# A nanobody against Roseburia SigM, change by change

The binder covers a largely helical surface of the RNA polymerase sigma factor SigM from Roseburia, where hydrophobic side chains lie among charged ones and a few loop residues complete the site. It is a 115-residue nanobody that touches this surface with all three of its binding loops, CDR1, CDR2 and CDR3.

Target sequence, possibly a single domain of SigM: MNKQLLEHYIEAYGTDIYSFCIRLTQNRELAEELYQDTFLAMCEKEDWKEEENVKSYLLGITIKLWQNRKRKFAWRKRIAAEIPLSKEQGLEAFSADENLEQHMVSKEEQEAVWKAVYKLPEQLRIVILLYYMEDFKVAEIAEKLSLSISNVKSKLMRARRYLKQELEDFII

Starting nanobody: QLQLVESGGGLVQAGGSMRLSCAASRNIDFYYMSWHRQAPGKQRELVAKILFESTDYADSVKGRFTISRDNTKNTVYLQMNSLKVEDTAVYYCAAYDILNGQTYWGQGTQVTVSS

Predicted starting complex, target first:
């Protein structure tokens, strides 16, 4: 992959991918490693077709890398340290969320929602994030996770039930 | 991107009832859904909000207005009863995505309450 094209994709999609990584892993160091490994894997892919949805492709790589971390070791030594992770890209994504006027959601309510999402089991959390944060359709989630459509629907239903219970006990 | 389309507004006599609808382009379970209104010369104000089954209302509409949702239709409703001239405003549907922090607004629907 051309370095100029890679830099373009990092500039265009880096903040979105990092935001997904941080919310999925709940850990800055793991998120940074997952983010860098995602773009590194994209660099190594030779049969990539540019006309496809680049964000969906990148998230597909991210998901595969996340699933393959079953070894439970710290992320392995990075091959290329040249893939940048801008503090501003990560921090600006979170800052933009905090810059909202808060018309209908208090800071306490927002924090409670995030805490509830972070308590979800991993396999439910990723489905919720793909569906609501990344706007994936159920069929796309099923493809990316190698699950049946029925299984994805079941996971969404269980995640919604968990979140409803957690939020009712905590805030409402 | 989430799209919101309000409907159901119009002219109604004081003491009457009206139901507004807000159709969303995708599932709304994790959107903090709300109705706002803006009377001429006034600031937009929150009227009602709903997340899951939890609802909250502005004091001026409590007991008269009911917010509800039908997630199978991706639609939020505002049932307005015992309408007053003071309820005259443009009513806006809003969605706050609790997972990405984005706020989406509908284009608004006019409600006019005549005496």

All structures and binding effects here come from computation rather than measurement. Residues are numbered sequentially along each chain, without an antibody numbering scheme. Each mutant is made from, and compared with, the best design so far.

## CDR3 and the edges of the site

Q: Binder Gly101, in CDR3, has no steady contact with the target. How does G101K compare with the starting design in affinity?

A: It is predicted to match it closely and is not kept. The lysine sits near the like charge of target Arg23, while the backbone of binder Asn27 gains a hydrogen bond to target Tyr131.

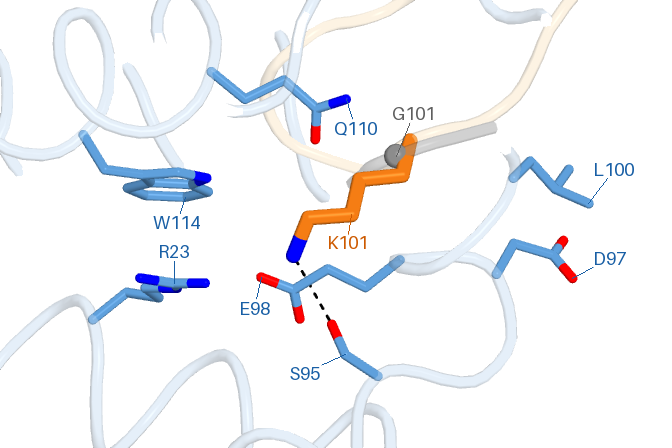
G101K is shown with target residues including Arg23, Glu98 and Trp114, with the old side chain in gray, the new one in orange and the target's residues in blue. The close-ups each come from a single predicted structure, whose polar contacts are dashed; a bond that most other predictions lack is treated as absent in the text.

Q: Neither binder Ser34 in CDR1 nor Glu53 in CDR2 touches the target consistently. Does S34T/E53D make the association less stable?

A: No, computed stability is about the same, and neither change is kept. Thr34 rests on target Met104, and Asp53 forms a salt bridge with target Lys164 but lies near the negative Glu168. The binder shifts, gaining contact with target Ile171 and losing hydrogen bonds from its own Arg26 and Asn27, so gains and losses may cancel.

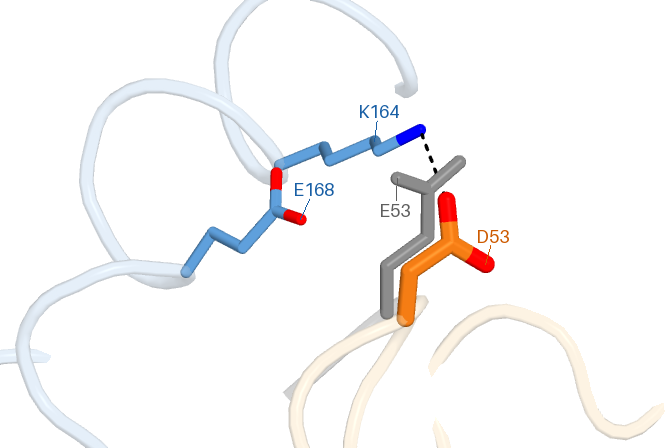
E53D is shown with target Lys164 and Glu168.

Q: Binder Leu99, in CDR3, nestles against target Trp114, Tyr132 and Met133. What's the verdict on L99S?

A: Unfavourable, with far weaker predicted binding. The mutant cannot be placed reliably on the target. Serine is probably too small and polar to cover this hydrophobic patch.

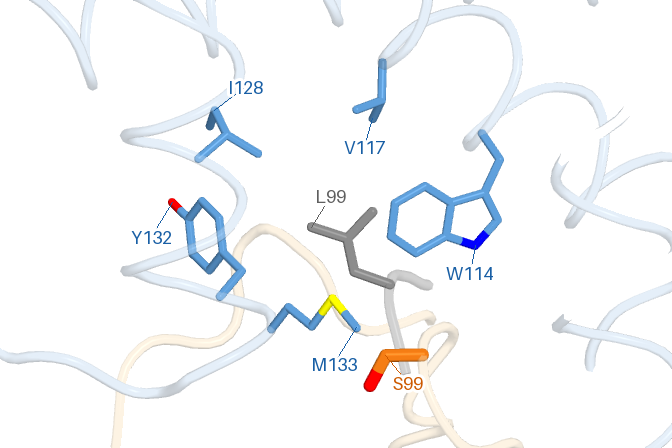
L99S is shown with target residues including Trp114, Tyr132 and Met133.

## CDR1 and the surface around target Tyr132

Q: S34A removes the hydroxyl from binder Ser34, which has no steady target partner. How does its affinity compare with the best design so far?

A: The two are predicted to be about equal, so serine stays. Alanine finds no lasting contact either. Elsewhere, binder Leu46 and Leu99 gain packing on target Met104 and Val113 respectively, while binder Tyr96 leaves target Val105.

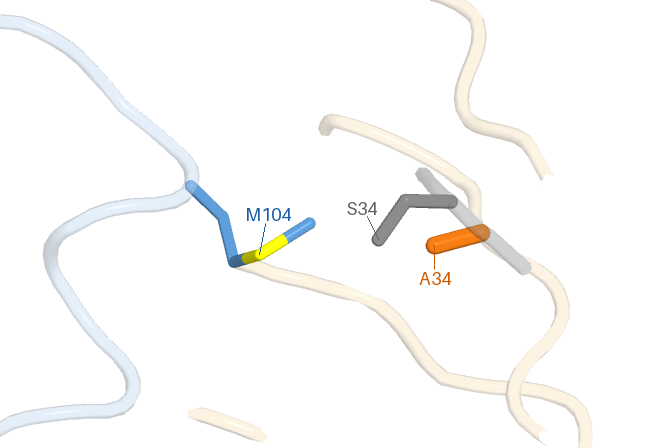
S34A is shown with target Met104.

Q: Binder Asp29, in CDR1, only grazes target Tyr132 and Arg160. Does D29G destabilize the association?

A: Yes, the modelled association is far less stable, and its geometry is uncertain. Such faint contacts do not explain so large a loss, though glycine may make the loop too flexible.

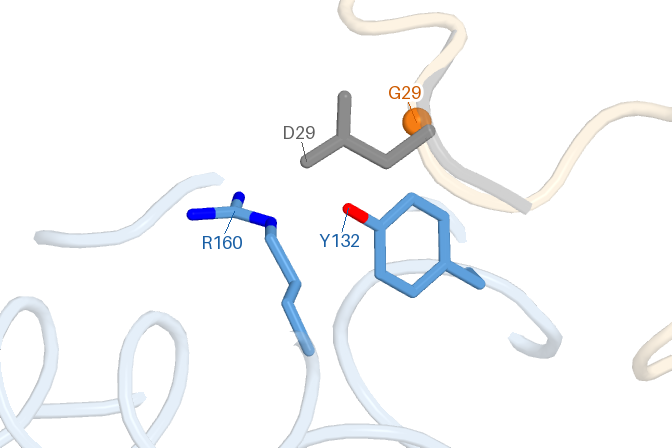
D29G, laid onto the earlier design's pose, is shown with target Tyr132 and Arg160.

Q: What's the verdict on L99R, which replaces the binder leucine lying against target Trp114, Tyr132 and Met133?

A: Unfavourable: binding is expected to be much weaker, and no dependable arrangement emerges. Arginine has plenty of length, but burying its charge among these side chains is likely to be costly.

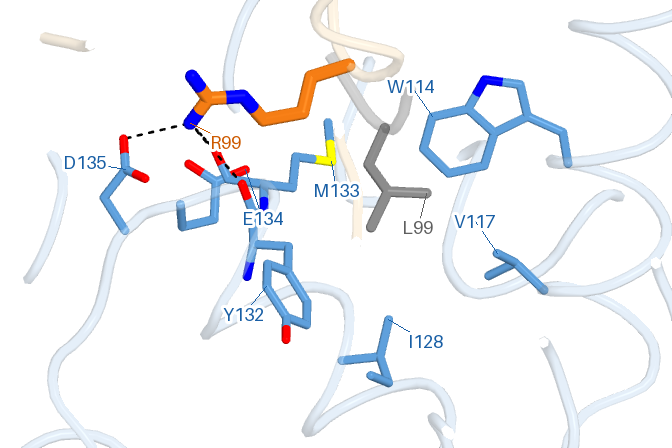
L99R is shown with target residues including Trp114, Tyr132, Met133 and Asp135.

Q: D29L puts a hydrophobic side chain where binder Asp29 brushes target Tyr132 and Arg160. How does this mutant compare in affinity?

A: It is predicted to fall far short of the best design so far, and its contacts cannot be assigned with confidence. In this version of CDR1, aspartate may support the loop's shape, but its target contacts give no clear explanation.

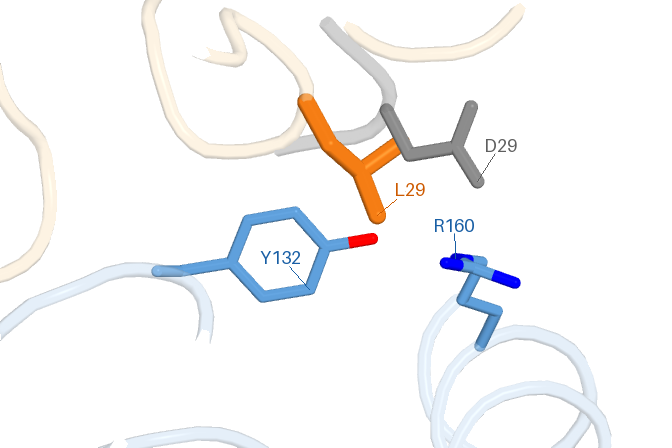
D29L is shown with target Tyr132 and Arg160.

## The aromatic residues of CDR2 and CDR3

Q: Binder Phe52, in CDR2, lies against target Leu167. Binder Tyr96, in CDR3, covers target Met104 and Val105 and hydrogen-bonds to Gln110. Does F52D/Y96Q make the association less stable?

A: Yes, computed stability drops, and the binder's position becomes uncertain. Trading two rings for polar groups probably sacrifices hydrophobic packing, though this mutant alone cannot divide the blame.

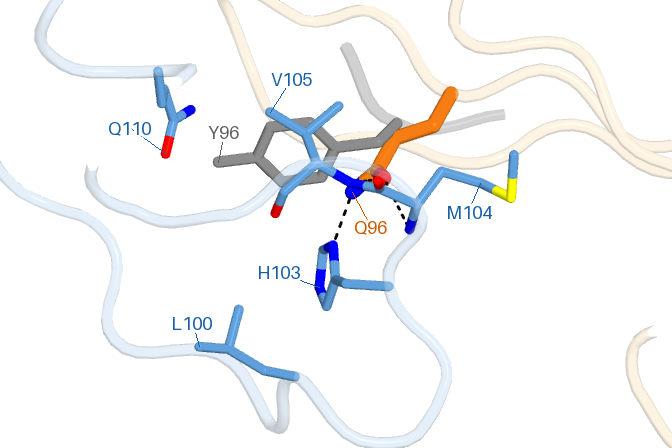
Y96Q is shown with target residues including Met104, Val105 and Gln110.

Q: What's the verdict on Y96L, which replaces the binder ring on target Met104 and Val105 along with its hydrogen bond to Gln110?

A: Unfavourable, with much weaker predicted binding and no trustworthy placement. Hydrophobic character alone seems insufficient here, since leucine lacks tyrosine's reach, flat face and hydroxyl.

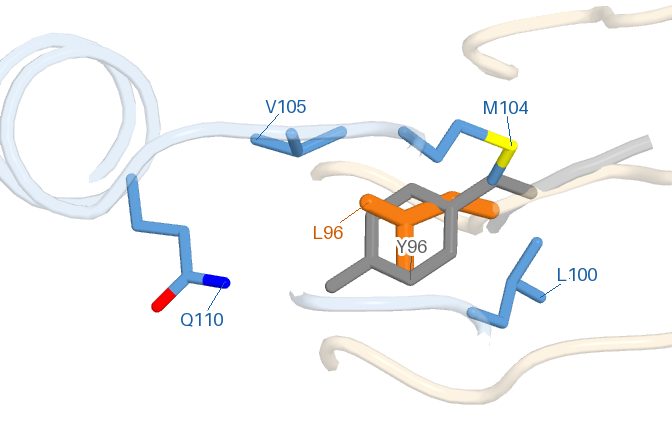
Y96L is shown with target Leu100, Met104, Val105 and Gln110.

Q: F52D by itself changes the binder ring that meets target Leu167. How does its affinity compare with the best design so far, still the starting nanobody?

A: It falls far short in the prediction, with no well-defined complex. A short, charged side chain is presumably a poor partner for leucine. Why the loss is milder when Y96Q accompanies it remains unexplained.

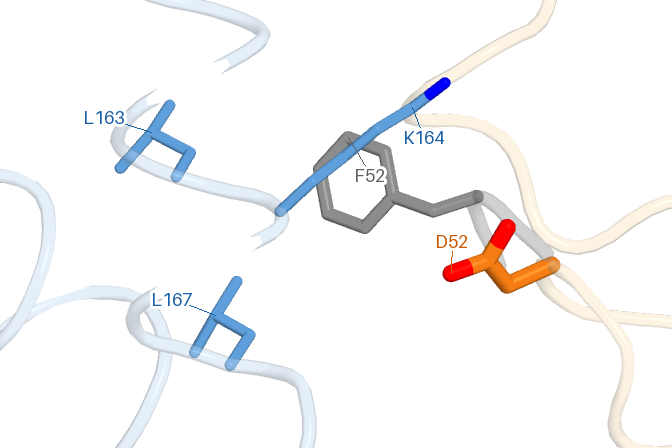
F52D is shown with target Leu163, Lys164 and Leu167.

## Packing against the target's helices

Q: Binder Ile98, in CDR3, sits against target Val113. Does I98L make the association less stable?

A: No, the modelled association becomes more stable, and I98L is carried forward. Leu98 reaches target Val105 as well as Val113, and its backbone hydrogen-bonds to target Gln110. Binder Asn27 gains a backbone hydrogen bond to target Tyr131, while binder Tyr32 loses its bond to target Glu109. Moving the side chain's branch away from the backbone may let the loop fit more closely.

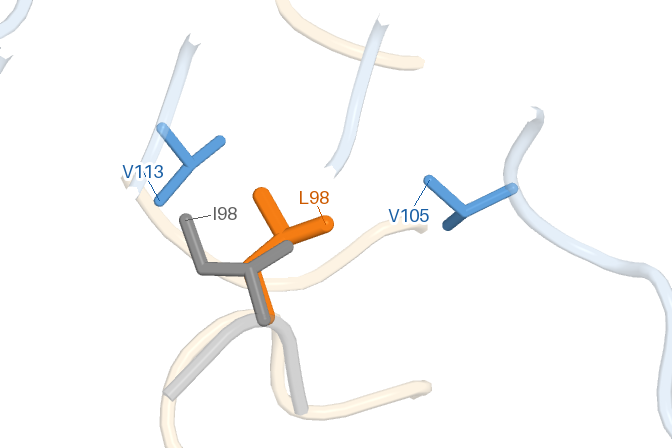
I98L is shown with target Val105 and Val113.

Q: In the design carrying Leu98, binder Tyr96 still rests on target Met104 and Val105. What's the verdict on Y96I?

A: Unfavourable: predicted binding is far weaker. Isoleucine touches the same residues, but the binder shifts and its Leu98 loses the backbone bond to target Gln110. New polar contacts with target Glu109 and Lys164 do not make up the loss. Tyrosine's shape may help seat the whole of CDR3.

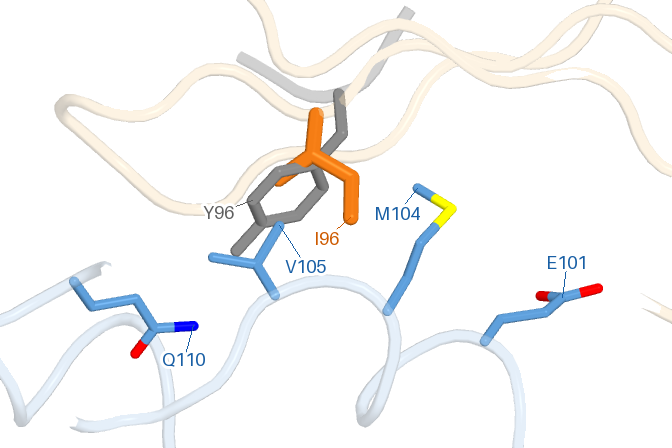
Y96I is shown with target Glu101, Met104, Val105 and Gln110.

Q: Binder Phe30, in CDR1, contacts target Tyr132, Arg160, Leu163 and Leu167. How does F30L compare in affinity with the best design so far?

A: It is predicted to outperform it by a wide margin, so F30L joins I98L. Leu30 keeps target Tyr132 and Leu163 and exchanges the other partners for Ile128. Binder Leu99 also reaches target Ile128, and binder Glu53 forms a salt bridge with target Lys164, although binder Leu98 slips off target Val105. The smaller side chain plausibly settles between the helices better than a rigid ring.

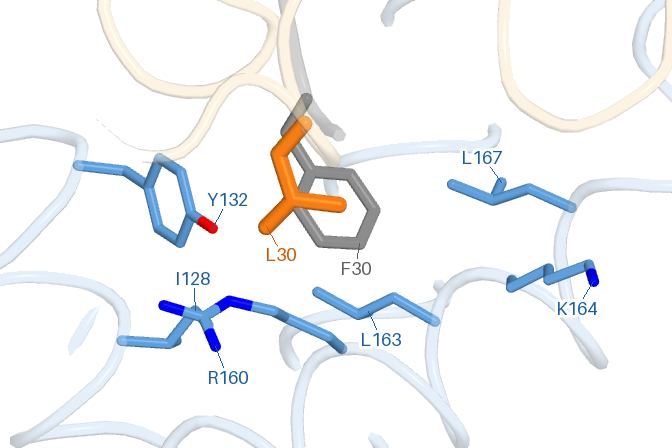
F30L is shown with target residues including Ile128, Tyr132 and Leu163.

Q: Binder Leu99 now lies against target Ile128 and Tyr132, with a backbone hydrogen bond to target Arg23. Does L99K destabilize the association?

A: Yes, computed stability falls sharply, and no reliable binding geometry remains. Together with the serine and arginine mutants, this suggests that the patch needs an uncharged, hydrophobic partner. Leucine stays.

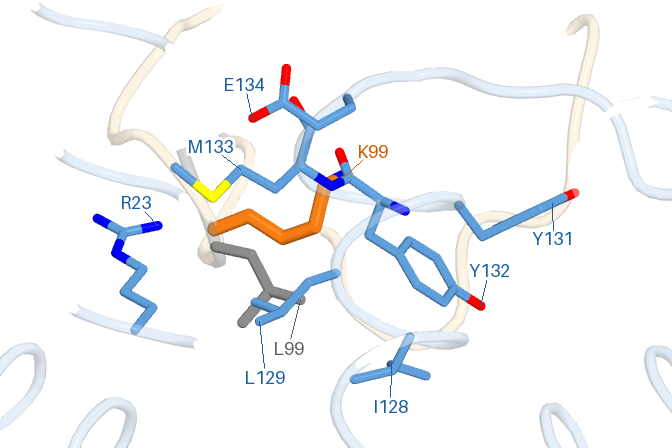
L99K, laid onto the earlier design's pose, is shown with target residues including Arg23, Ile128 and Tyr132.

## Around target Arg160 and Gln110

Q: Binder Asp29 now leans on target Arg160, while binder Glu53 pairs with target Lys164 close to the like-charged Glu168. What's the verdict on D29L/E53S?

A: Favourable: predicted binding improves, and both changes are kept. Leu29 lies against target Arg160, and Ser53 just skims target Glu168. Binder Tyr32 regains its hydrogen bond to target Glu109, and binder Lys49 bonds to the backbone of target Met104. In exchange, binder Leu30 leaves target Ile128, and binder Tyr96 loses target Met104 and Gln110.

Serine gives up the salt bridge but may relieve repulsion. D29L alone is predicted to be very harmful in the starting design, so its effect seems to depend on context, perhaps on E53S or the neighbouring Leu30. Neither change can take the credit separately.

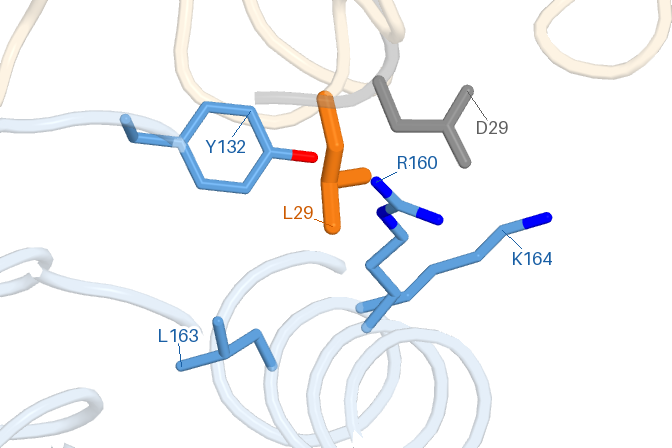
D29L is shown with target Tyr132, Arg160, Leu163 and Lys164.

Q: Binder Asn27, in CDR1, touches target Tyr131 and Arg160, hydrogen-bonding to Tyr132 and, through its backbone, to Tyr131. How does N27S compare in affinity?

A: It is expected to fall far short of the best design so far and is not kept. Serine retains the contacts with target Tyr132 and Arg160 but loses those with Tyr131. Asparagine's longer side chain may hold the loop where it can engage both tyrosines.

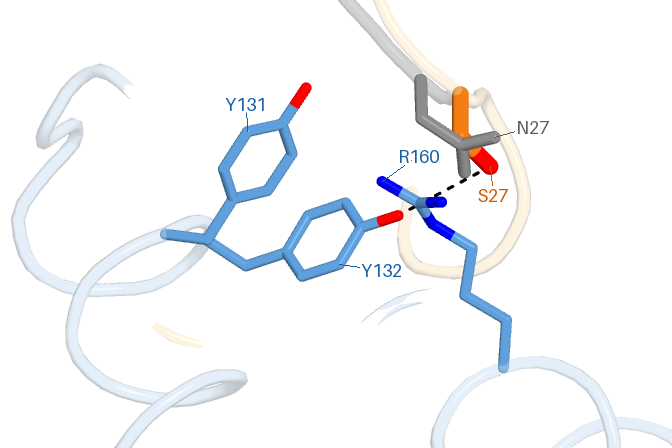
N27S is shown with target Tyr131, Tyr132 and Arg160.

Q: Binder Leu98 currently meets target Val105 and Val113, with its backbone bonded to target Gln110. Does L98Y make the association less stable?

A: Yes, the modelled association weakens, so leucine stays. Tyrosine keeps those contacts and adds packing on target Gln110, but binder Tyr32 loses target Glu109, and binder Lys49 loses its bond to target Met104. The larger ring may crowd the site and disturb these neighbours.

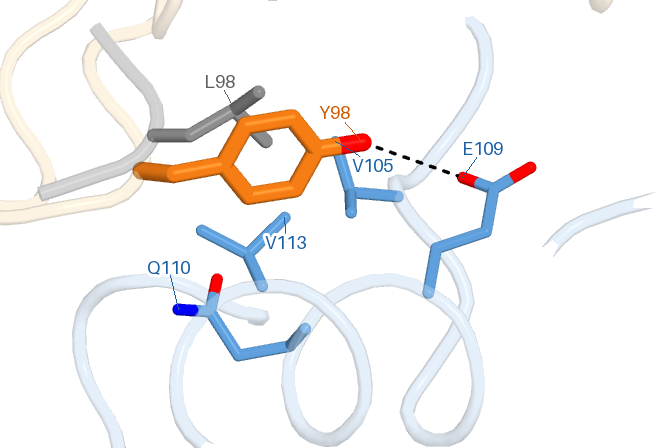
L98Y is shown with target Val105, Glu109, Gln110 and Val113.

## The interface as a whole

The best design overall carries D29L/F30L/E53S/I98L. It is predicted to bind far better than the starting nanobody, and its interface is modelled with confidence.

Final sequence: QLQLVESGGGLVQAGGSMRLSCAASRNILLYYMSWHRQAPGKQRELVAKILFSSTDYADSVKGRFTISRDNTKNTVYLQMNSLKVEDTAVYYCAAYDLLNGQTYWGQGTQVTVSS

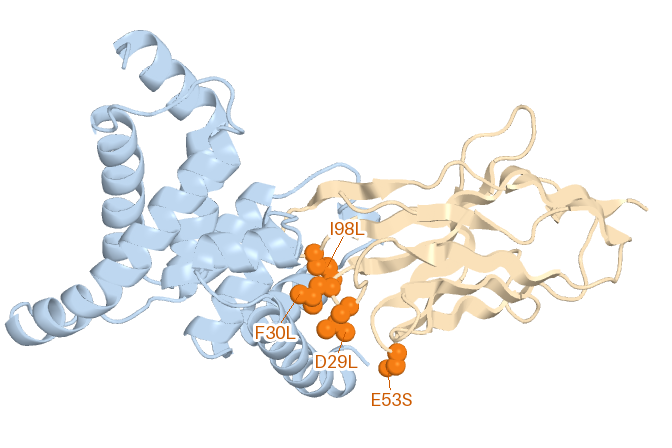
The whole final complex is shown with the target in pale blue, the binder in pale orange and the side chains that differ from the start as orange spheres.

The predictions favour hydrophobic side chains of well-matched size at the heart of this site. Leucine suits binder position 30 against target Tyr132 and Leu163, position 98 against target Val105 and Val113, and position 99 against target Trp114, Tyr132 and Met133. Among the residues tried, rings are preferred at binder Tyr96, beside target Val105, and binder Phe52, beside target Leu167.

They also favour keeping binder Asn27, which, alongside binder Arg26, ties CDR1 to the region of target Tyr131 through hydrogen bonds. Binder Leu29 and Ser53 are supported only as a pair, with Leu30 and Leu98 already present.

On the binder, the predictions argue against serine or a positive charge at 99, aspartate at 52, leucine or isoleucine at 96, bulky rings at 30 and 98, glycine at 29 and serine at 27.